A minibinder for a Dielma fastidiosa acetyltransferase

The target was a GNAT family acetyltransferase from Dielma fastidiosa. Its site combined glycine-containing loops with parts of a helix and several strands, presenting acidic, aromatic and aliphatic side chains.

Target sequence: MLIEKAVMSDLEAMSDFYYQVTTYLEATINYPGWISNVYPAKIDALNSIENNTLYVVRDGNRIAASFILNHVTEAGYNEGNWHIEAALDEMLVVHTLCVHPDYLRKGLASMMVEKAIEEAKWQGVKTVRLDVYEDNEPAMRLYERYGFKECGKADMRIGNNGPEWCILYELVLI

Starting binder, 72 residues: MKRMMTAEEAIEHLEYLYEKAEDVPEYRKVINKFIAELKANPKDKKLLKMAQRLIQYLRRALRQMGISLKNF

Predicted starting complex, target first:
Amino acid sequence: MLIEKAVMSDLEAMSDFYYQVTTYLEATINYPGWISNVYPAKIDALNSIENNTLYVVRDGNRIAASFILNHVTEAGYNEGNWHIEAALDEMLVVHTLCVHPDYLRKGLASMMVEKAIEEAKWQGVKTVRLDVYEDNEPAMRLYERYGFKECGKADMRIGNNGPEWCILYELVLI
Amino acid sequence: MKRMMTAEEAIEHLEYLYEKAEDVPEYRKVINKFIAELKANPKDKKLLKMAQRLIQYLRRALRQMGISLKNF
């Protein structure tokens, strides 16, 4: 299975994929805290396809895994204890990495992380950054296995009422 | 340090996001639904937690669309 950029003809398959992932998480352990039919959803796939930032693993007519790679951060990134200084065009940010429940334990999450690192090197950026919801231990272990370092904790909800902290991670490439 | 968002705080934030989502009718529809539910059930802890998650992900999604958002 190859990791490719999604195109507009993938939109309906992405809609089904996000729905199946989010409903599975809601029925089991919702580590990322996503909301079915809200985020991620069809409109998020449309936006990322239009921006040419959505990466997918296809298995016939199905999507097995996806993520978004771009240069967009969250406000909480300003509070990061980052190991290097990097302008937005000098970093690659990983968003919304998910694997379809029928494809779990087949190494797809690891393949996607490796792809993000390869893409970052190809683009010549200095670093790869991301954030993980504080209760998402599986994602934290995954990124740490690939050498990502914890860069502090930030509340991605501006206004700061509530318990939803994210852990900031960075992989320096230089 | 941080406490559960009140319904009033959540509604204020959701109204702000509603204005920012003028070109995203799907988000406006969900926002209006939650505002109505929060007004009807302002002390429902499950609803308040869902509203916090909704706000977080709407902010992320709108920023991915290139929309500038203020800090609350």

The binder met this site mainly through its third helix. All structures and binding outcomes here were computed predictions, not measurements. Each round was compared with the parent sequence, the best design up to that point.

The first round, Q56K, replaced a third-helix glutamine that rested against target Arg157. The edit was expected to hurt binding. No reliable pose emerged, so repulsion between the lysine and that arginine was only a possible explanation.

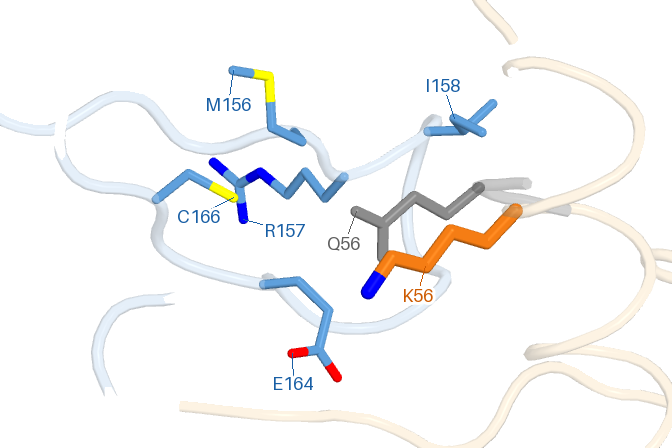
Q56K near target Arg157 and Glu164, with the old side chain gray, the new one orange and target residues blue. Dashes in these pictures mark polar contacts in a single prediction; the discussion ignores those that don't recur across predictions.

In the first helix, E9Y removed a glutamate that hydrogen-bonded to target Asn161. This variant ranked lower. It could not be placed with confidence, though a bulky ring may have been awkward beside that polar loop.

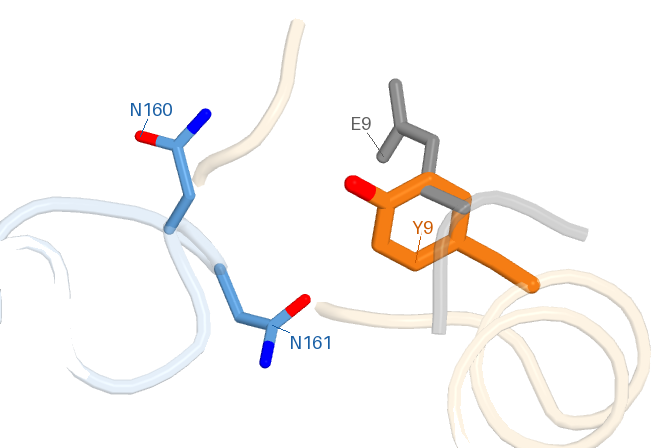
E9Y beside target Asn160 and Asn161.

Round three paired M5S, at a loop methionine that grazed target Asn161, with Q56W, at the glutamine against target Arg157. The predicted effect was negative. The binder's placement was uncertain, and neither edit could be blamed alone.

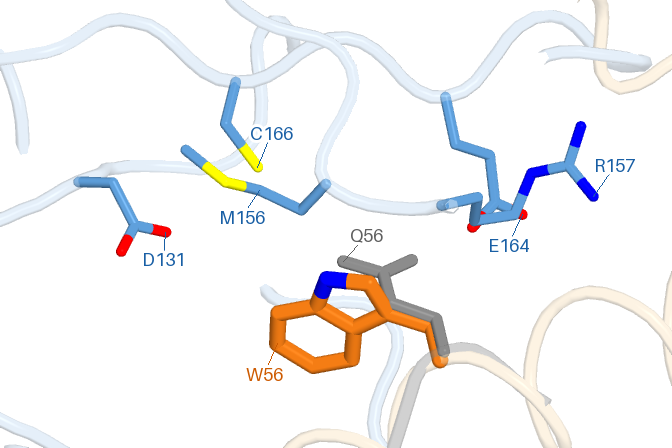
Q56W laid onto the parent's pose, near target Met156, Arg157 and Glu164.

R53T exchanged a third-helix arginine, salt-bridged to target Glu164, for a short polar residue. It was predicted to be neutral and was not kept. The threonine settled against target Gly33, while binder Arg3 gained a hydrogen bond to target Asn161. The salt bridge was apparently dispensable or compensated.

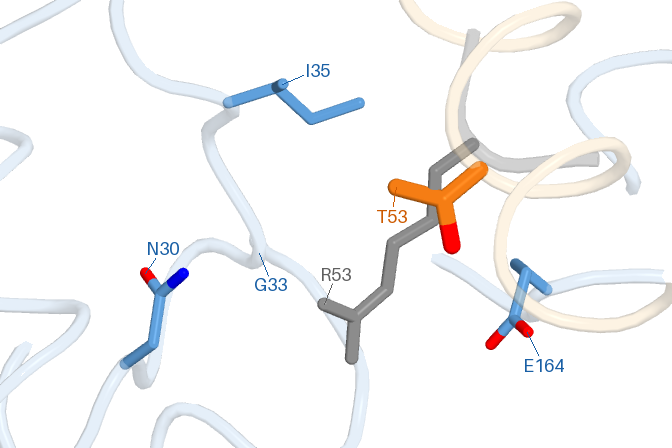
R53T with target Gly33 and Glu164.

E9N put an uncharged amide in place of the glutamate bonded to target Asn161. The ranking hardly moved, and the parent sequence stayed. The asparagine lay against target Asn160 and made a backbone hydrogen bond to Asn161. Together with E9Y, this suggested that modest size mattered more here than charge.

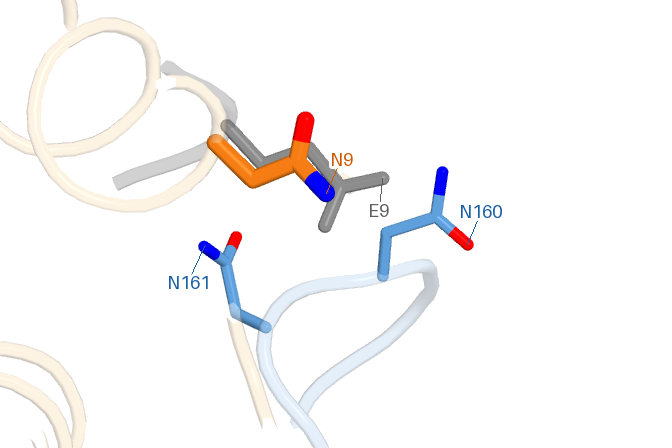
E9N beside target Asn160 and Asn161.

F72Y added a hydroxyl to the binder's last residue, which only brushed target Ile158 and Gly159. The predicted effect was negligible, and phenylalanine was retained. Tyrosine made the same glancing contacts, so its hydroxyl seemed to have little to do.

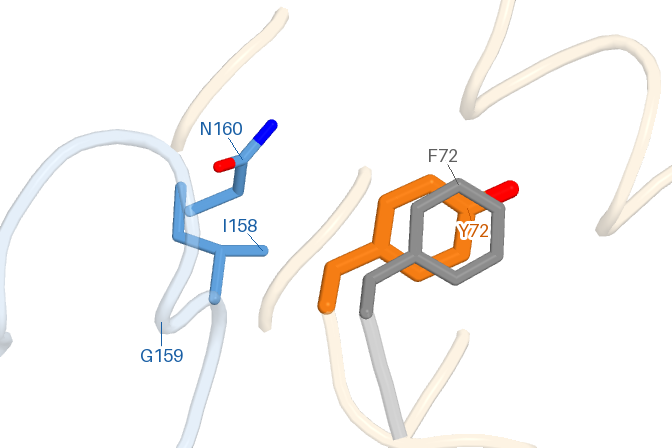
F72Y near target Ile158 and Gly159.

Y57N shortened a third-helix tyrosine that hydrogen-bonded to the backbone of target Pro32 and lay against Gly33, Trp34 and Tyr39. The edit was predicted to stabilize the complex greatly and entered the parent sequence. Asparagine bonded to the backbone of target Gly33 and still touched Tyr39. A compact amide probably satisfied this loop's backbone while letting the helix seat more comfortably. A residue with many neighbors does not necessarily fit them well.

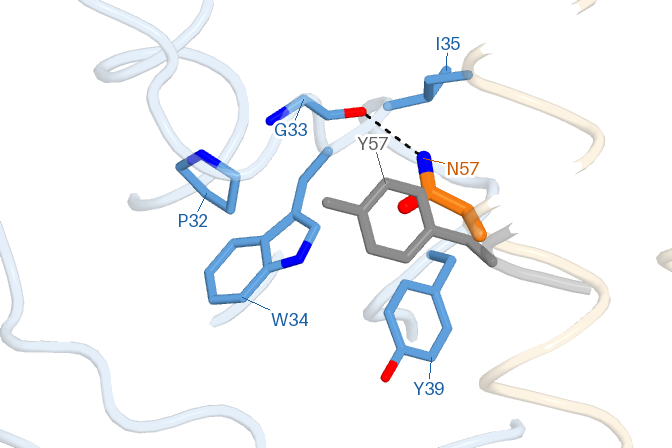
Y57N among target Pro32, Gly33, Trp34 and Tyr39.

One helical turn along, R60N replaced an arginine that formed salt bridges with target Glu74 and Asp131. It was predicted to be strongly deleterious. Asparagine touched target Glu74 but bridged neither acid, and binder Gln64 lost its hydrogen bond to target His95. The acidic pair seemed to call for both reach and positive charge.

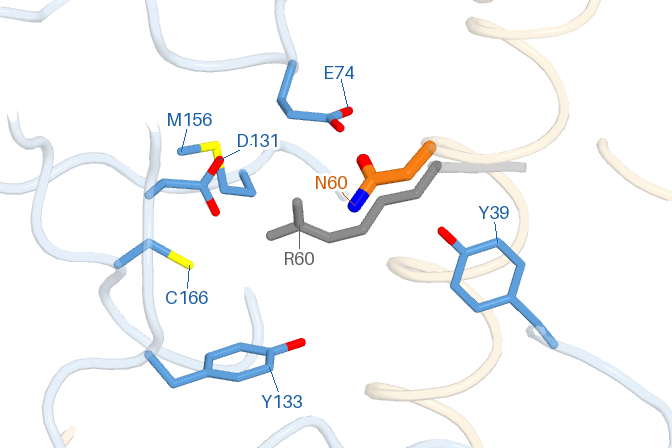
R60N with target Glu74 and Asp131.

R60Y put an aromatic ring in place of the same salt-bridging arginine. It ranked lower than the parent sequence, though less severely than R60N. Tyrosine contacted target Tyr39, Glu74 and His95 and hydrogen-bonded to His95 and Thr96. These interactions may have repaid part of the cost of losing the charge pairs.

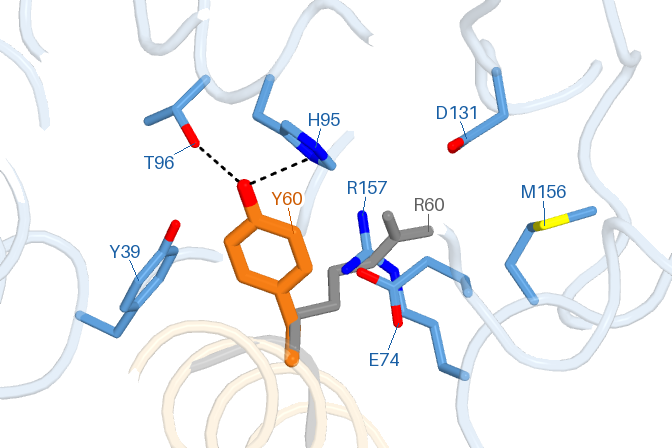
R60Y among target Tyr39, Glu74, His95, Thr96 and Asp131.

Round ten combined Q56R and A61G. Binder Gln56 by now hydrogen-bonded to target Tyr133 and touched Ile158 and Pro163, while binder Ala61 rested on target Tyr39. The pair was expected to help, and both edits were carried forward. Arginine stayed against target Tyr133, bonded to the Gly33 backbone and formed a salt bridge with Glu164; glycine only skimmed target Tyr39 and Asp44. Arginine's branched tip can serve several partners, which might explain why it fared differently from lysine, but the parent had changed and the glycine's share was unknown.

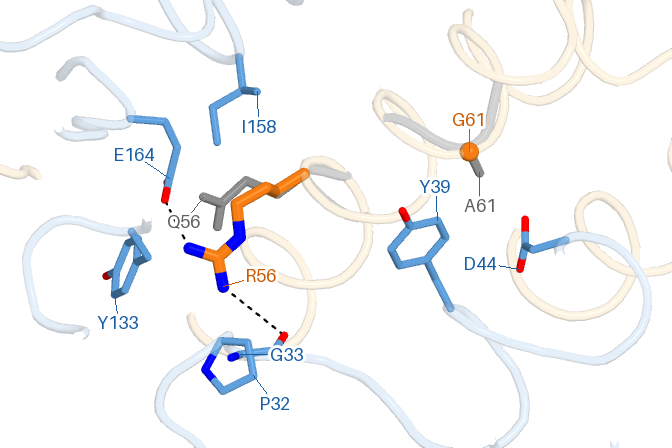
Q56R and A61G with target Gly33, Tyr39, Asp44, Tyr133 and Glu164.

R53Y changed an arginine that, in this parent sequence, simply lay against target Gly33. The predicted effect was positive, and the edit was kept. Tyrosine covered the same glycine, and binder Arg3 gained a hydrogen bond to the backbone of target Asn160. A flat ring may cover exposed glycine backbone better than arginine or threonine, although the contacts alone did not explain the gain.

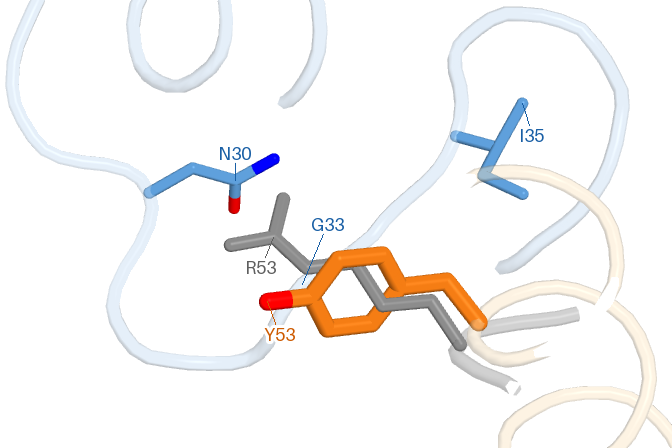
R53Y near target Asn30, Gly33 and Ile35.

R56I came together with N71Y. Binder Arg56 now hydrogen-bonded to target Tyr133 and the Pro32 backbone, touched Ile158 and paired with Glu164; Asn71, in the binder's tail, leaned on target Arg157. The combination was predicted to destabilize the complex. Isoleucine met target Arg157 and Pro163, and tyrosine met target Gly159. Losing the arginine's polar network was a plausible cause, though the edits were not separated.

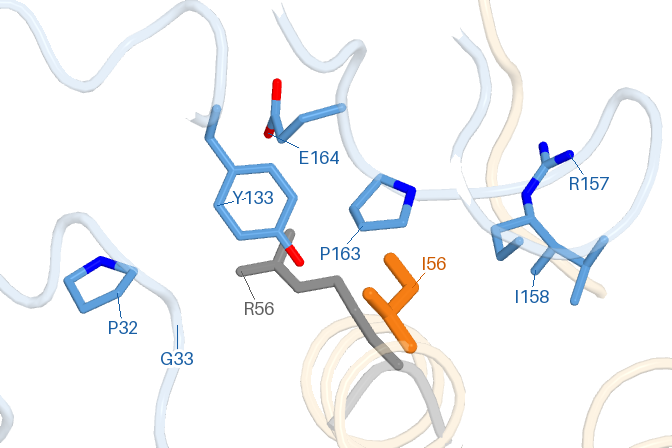
R56I with target Pro32, Tyr133, Arg157, Pro163 and Glu164.

R63F replaced another third-helix arginine, this one salt-bridged to target Glu74. The variant ranked far lower. Phenylalanine still touched the glutamate but could not complement its charge, the likely reason for the drop. Binder Lys2 and Arg3 also lost contacts with target Asn161.

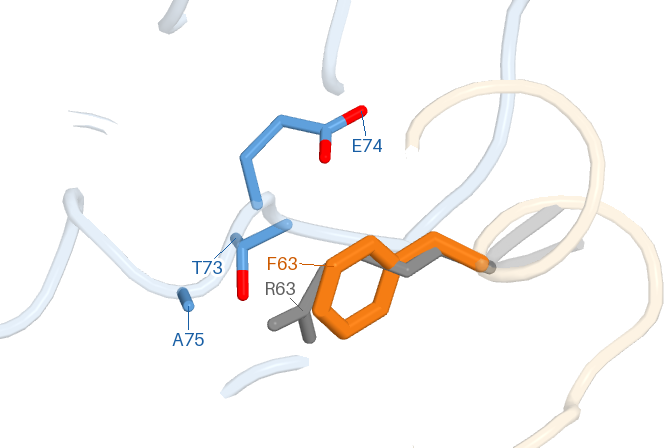
R63F beside target Thr73, Glu74 and Ala75.

Round fourteen joined Y27N to N57W. Tyr27, in the binder's second helix, lay on target Ile43 and hydrogen-bonded to Asp44, while binder Asn57 bonded to the target's Gly33 backbone and touched Trp34 and Tyr39. The pair was expected to hurt badly. The new asparagine merely grazed target Val38, whereas tryptophan kept its predecessor's contacts and also pressed on target Gly33. The lost second-helix contacts, renewed bulk at binder position 57, or both could have been responsible.

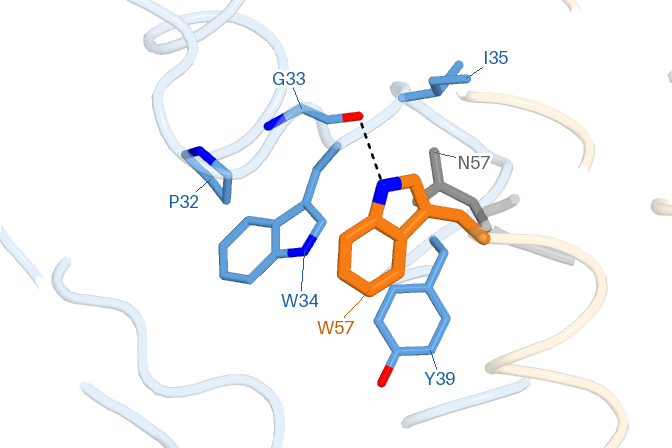
N57W among target Gly33, Trp34 and Tyr39.

R56M and I67V changed the arginine linking target Pro32, Tyr133 and Glu164, and a loop isoleucine with no lasting target contact. Together they were predicted to be deleterious. Methionine made only faint contact with target Pro32, Met156, Ile158 and Glu164, and valine found no steady partner. Length without polar groups seemed insufficient at binder position 56, although an effect of the valine could not be excluded.

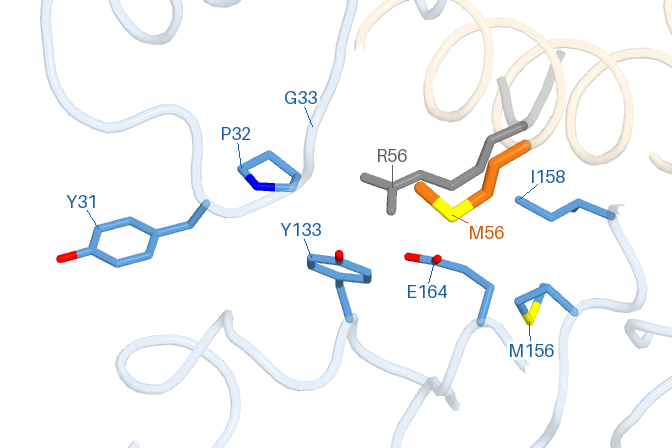
R56M with target Pro32, Tyr133, Met156, Ile158 and Glu164.

E26D shortened a second-helix glutamate that rested on target Ile43. The edit was predicted to be neutral and was not adopted. Aspartate kept both the charge and the contact, suggesting that the extra length mattered little.

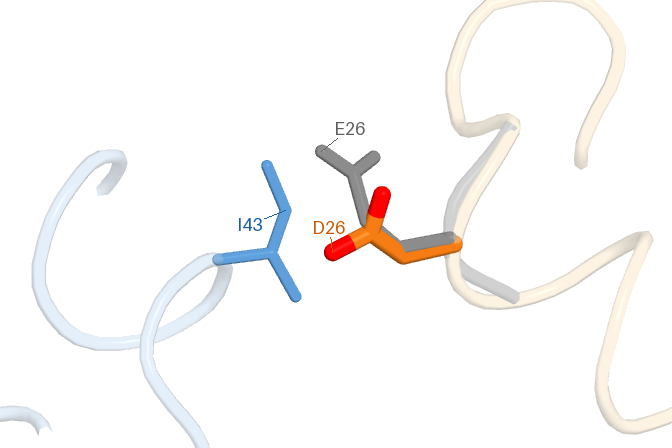
E26D beside target Ile43.

The best design overall came from round eleven and carried R53Y, Q56R, Y57N and A61G. It ranked far higher than the start, with a confidently predicted interface.

Final sequence: MKRMMTAEEAIEHLEYLYEKAEDVPEYRKVINKFIAELKANPKDKKLLKMAQYLIRNLRRGLRQMGISLKNF

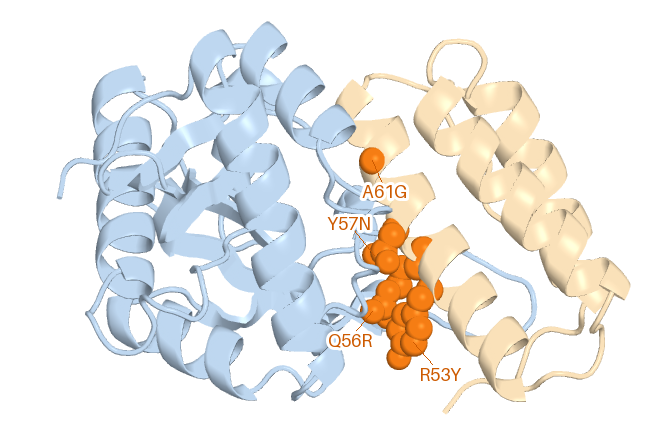
The final complex, with the target pale blue, the binder pale orange and side chains that differ from the start as orange spheres.

For this target, the predictions favored a third helix that presented long, positive side chains to the site's acids. The clearest cases were binder Arg60, facing target Glu74 and Asp131, and binder Arg63, facing target Glu74. They also favored a compact amide at binder position 57 and tyrosine at 53, both beside target Gly33. Arginine was preferred at binder position 56, reaching target Tyr133 and Glu164, though the evidence came from paired edits, and its companion Gly61 was never tested alone.

Around this core, binder Tyr27 held target Ile43 and Asp44, and the unedited binder Gln64 bonded to target Asn47, Asn70 and His95. Binder positions 9, 26 and 72 tolerated conservative changes. The predictions argued against removing the charge at binder positions 60 or 63, against bulky rings at 9 or 57 and, less certainly, against hydrophobic side chains at 56.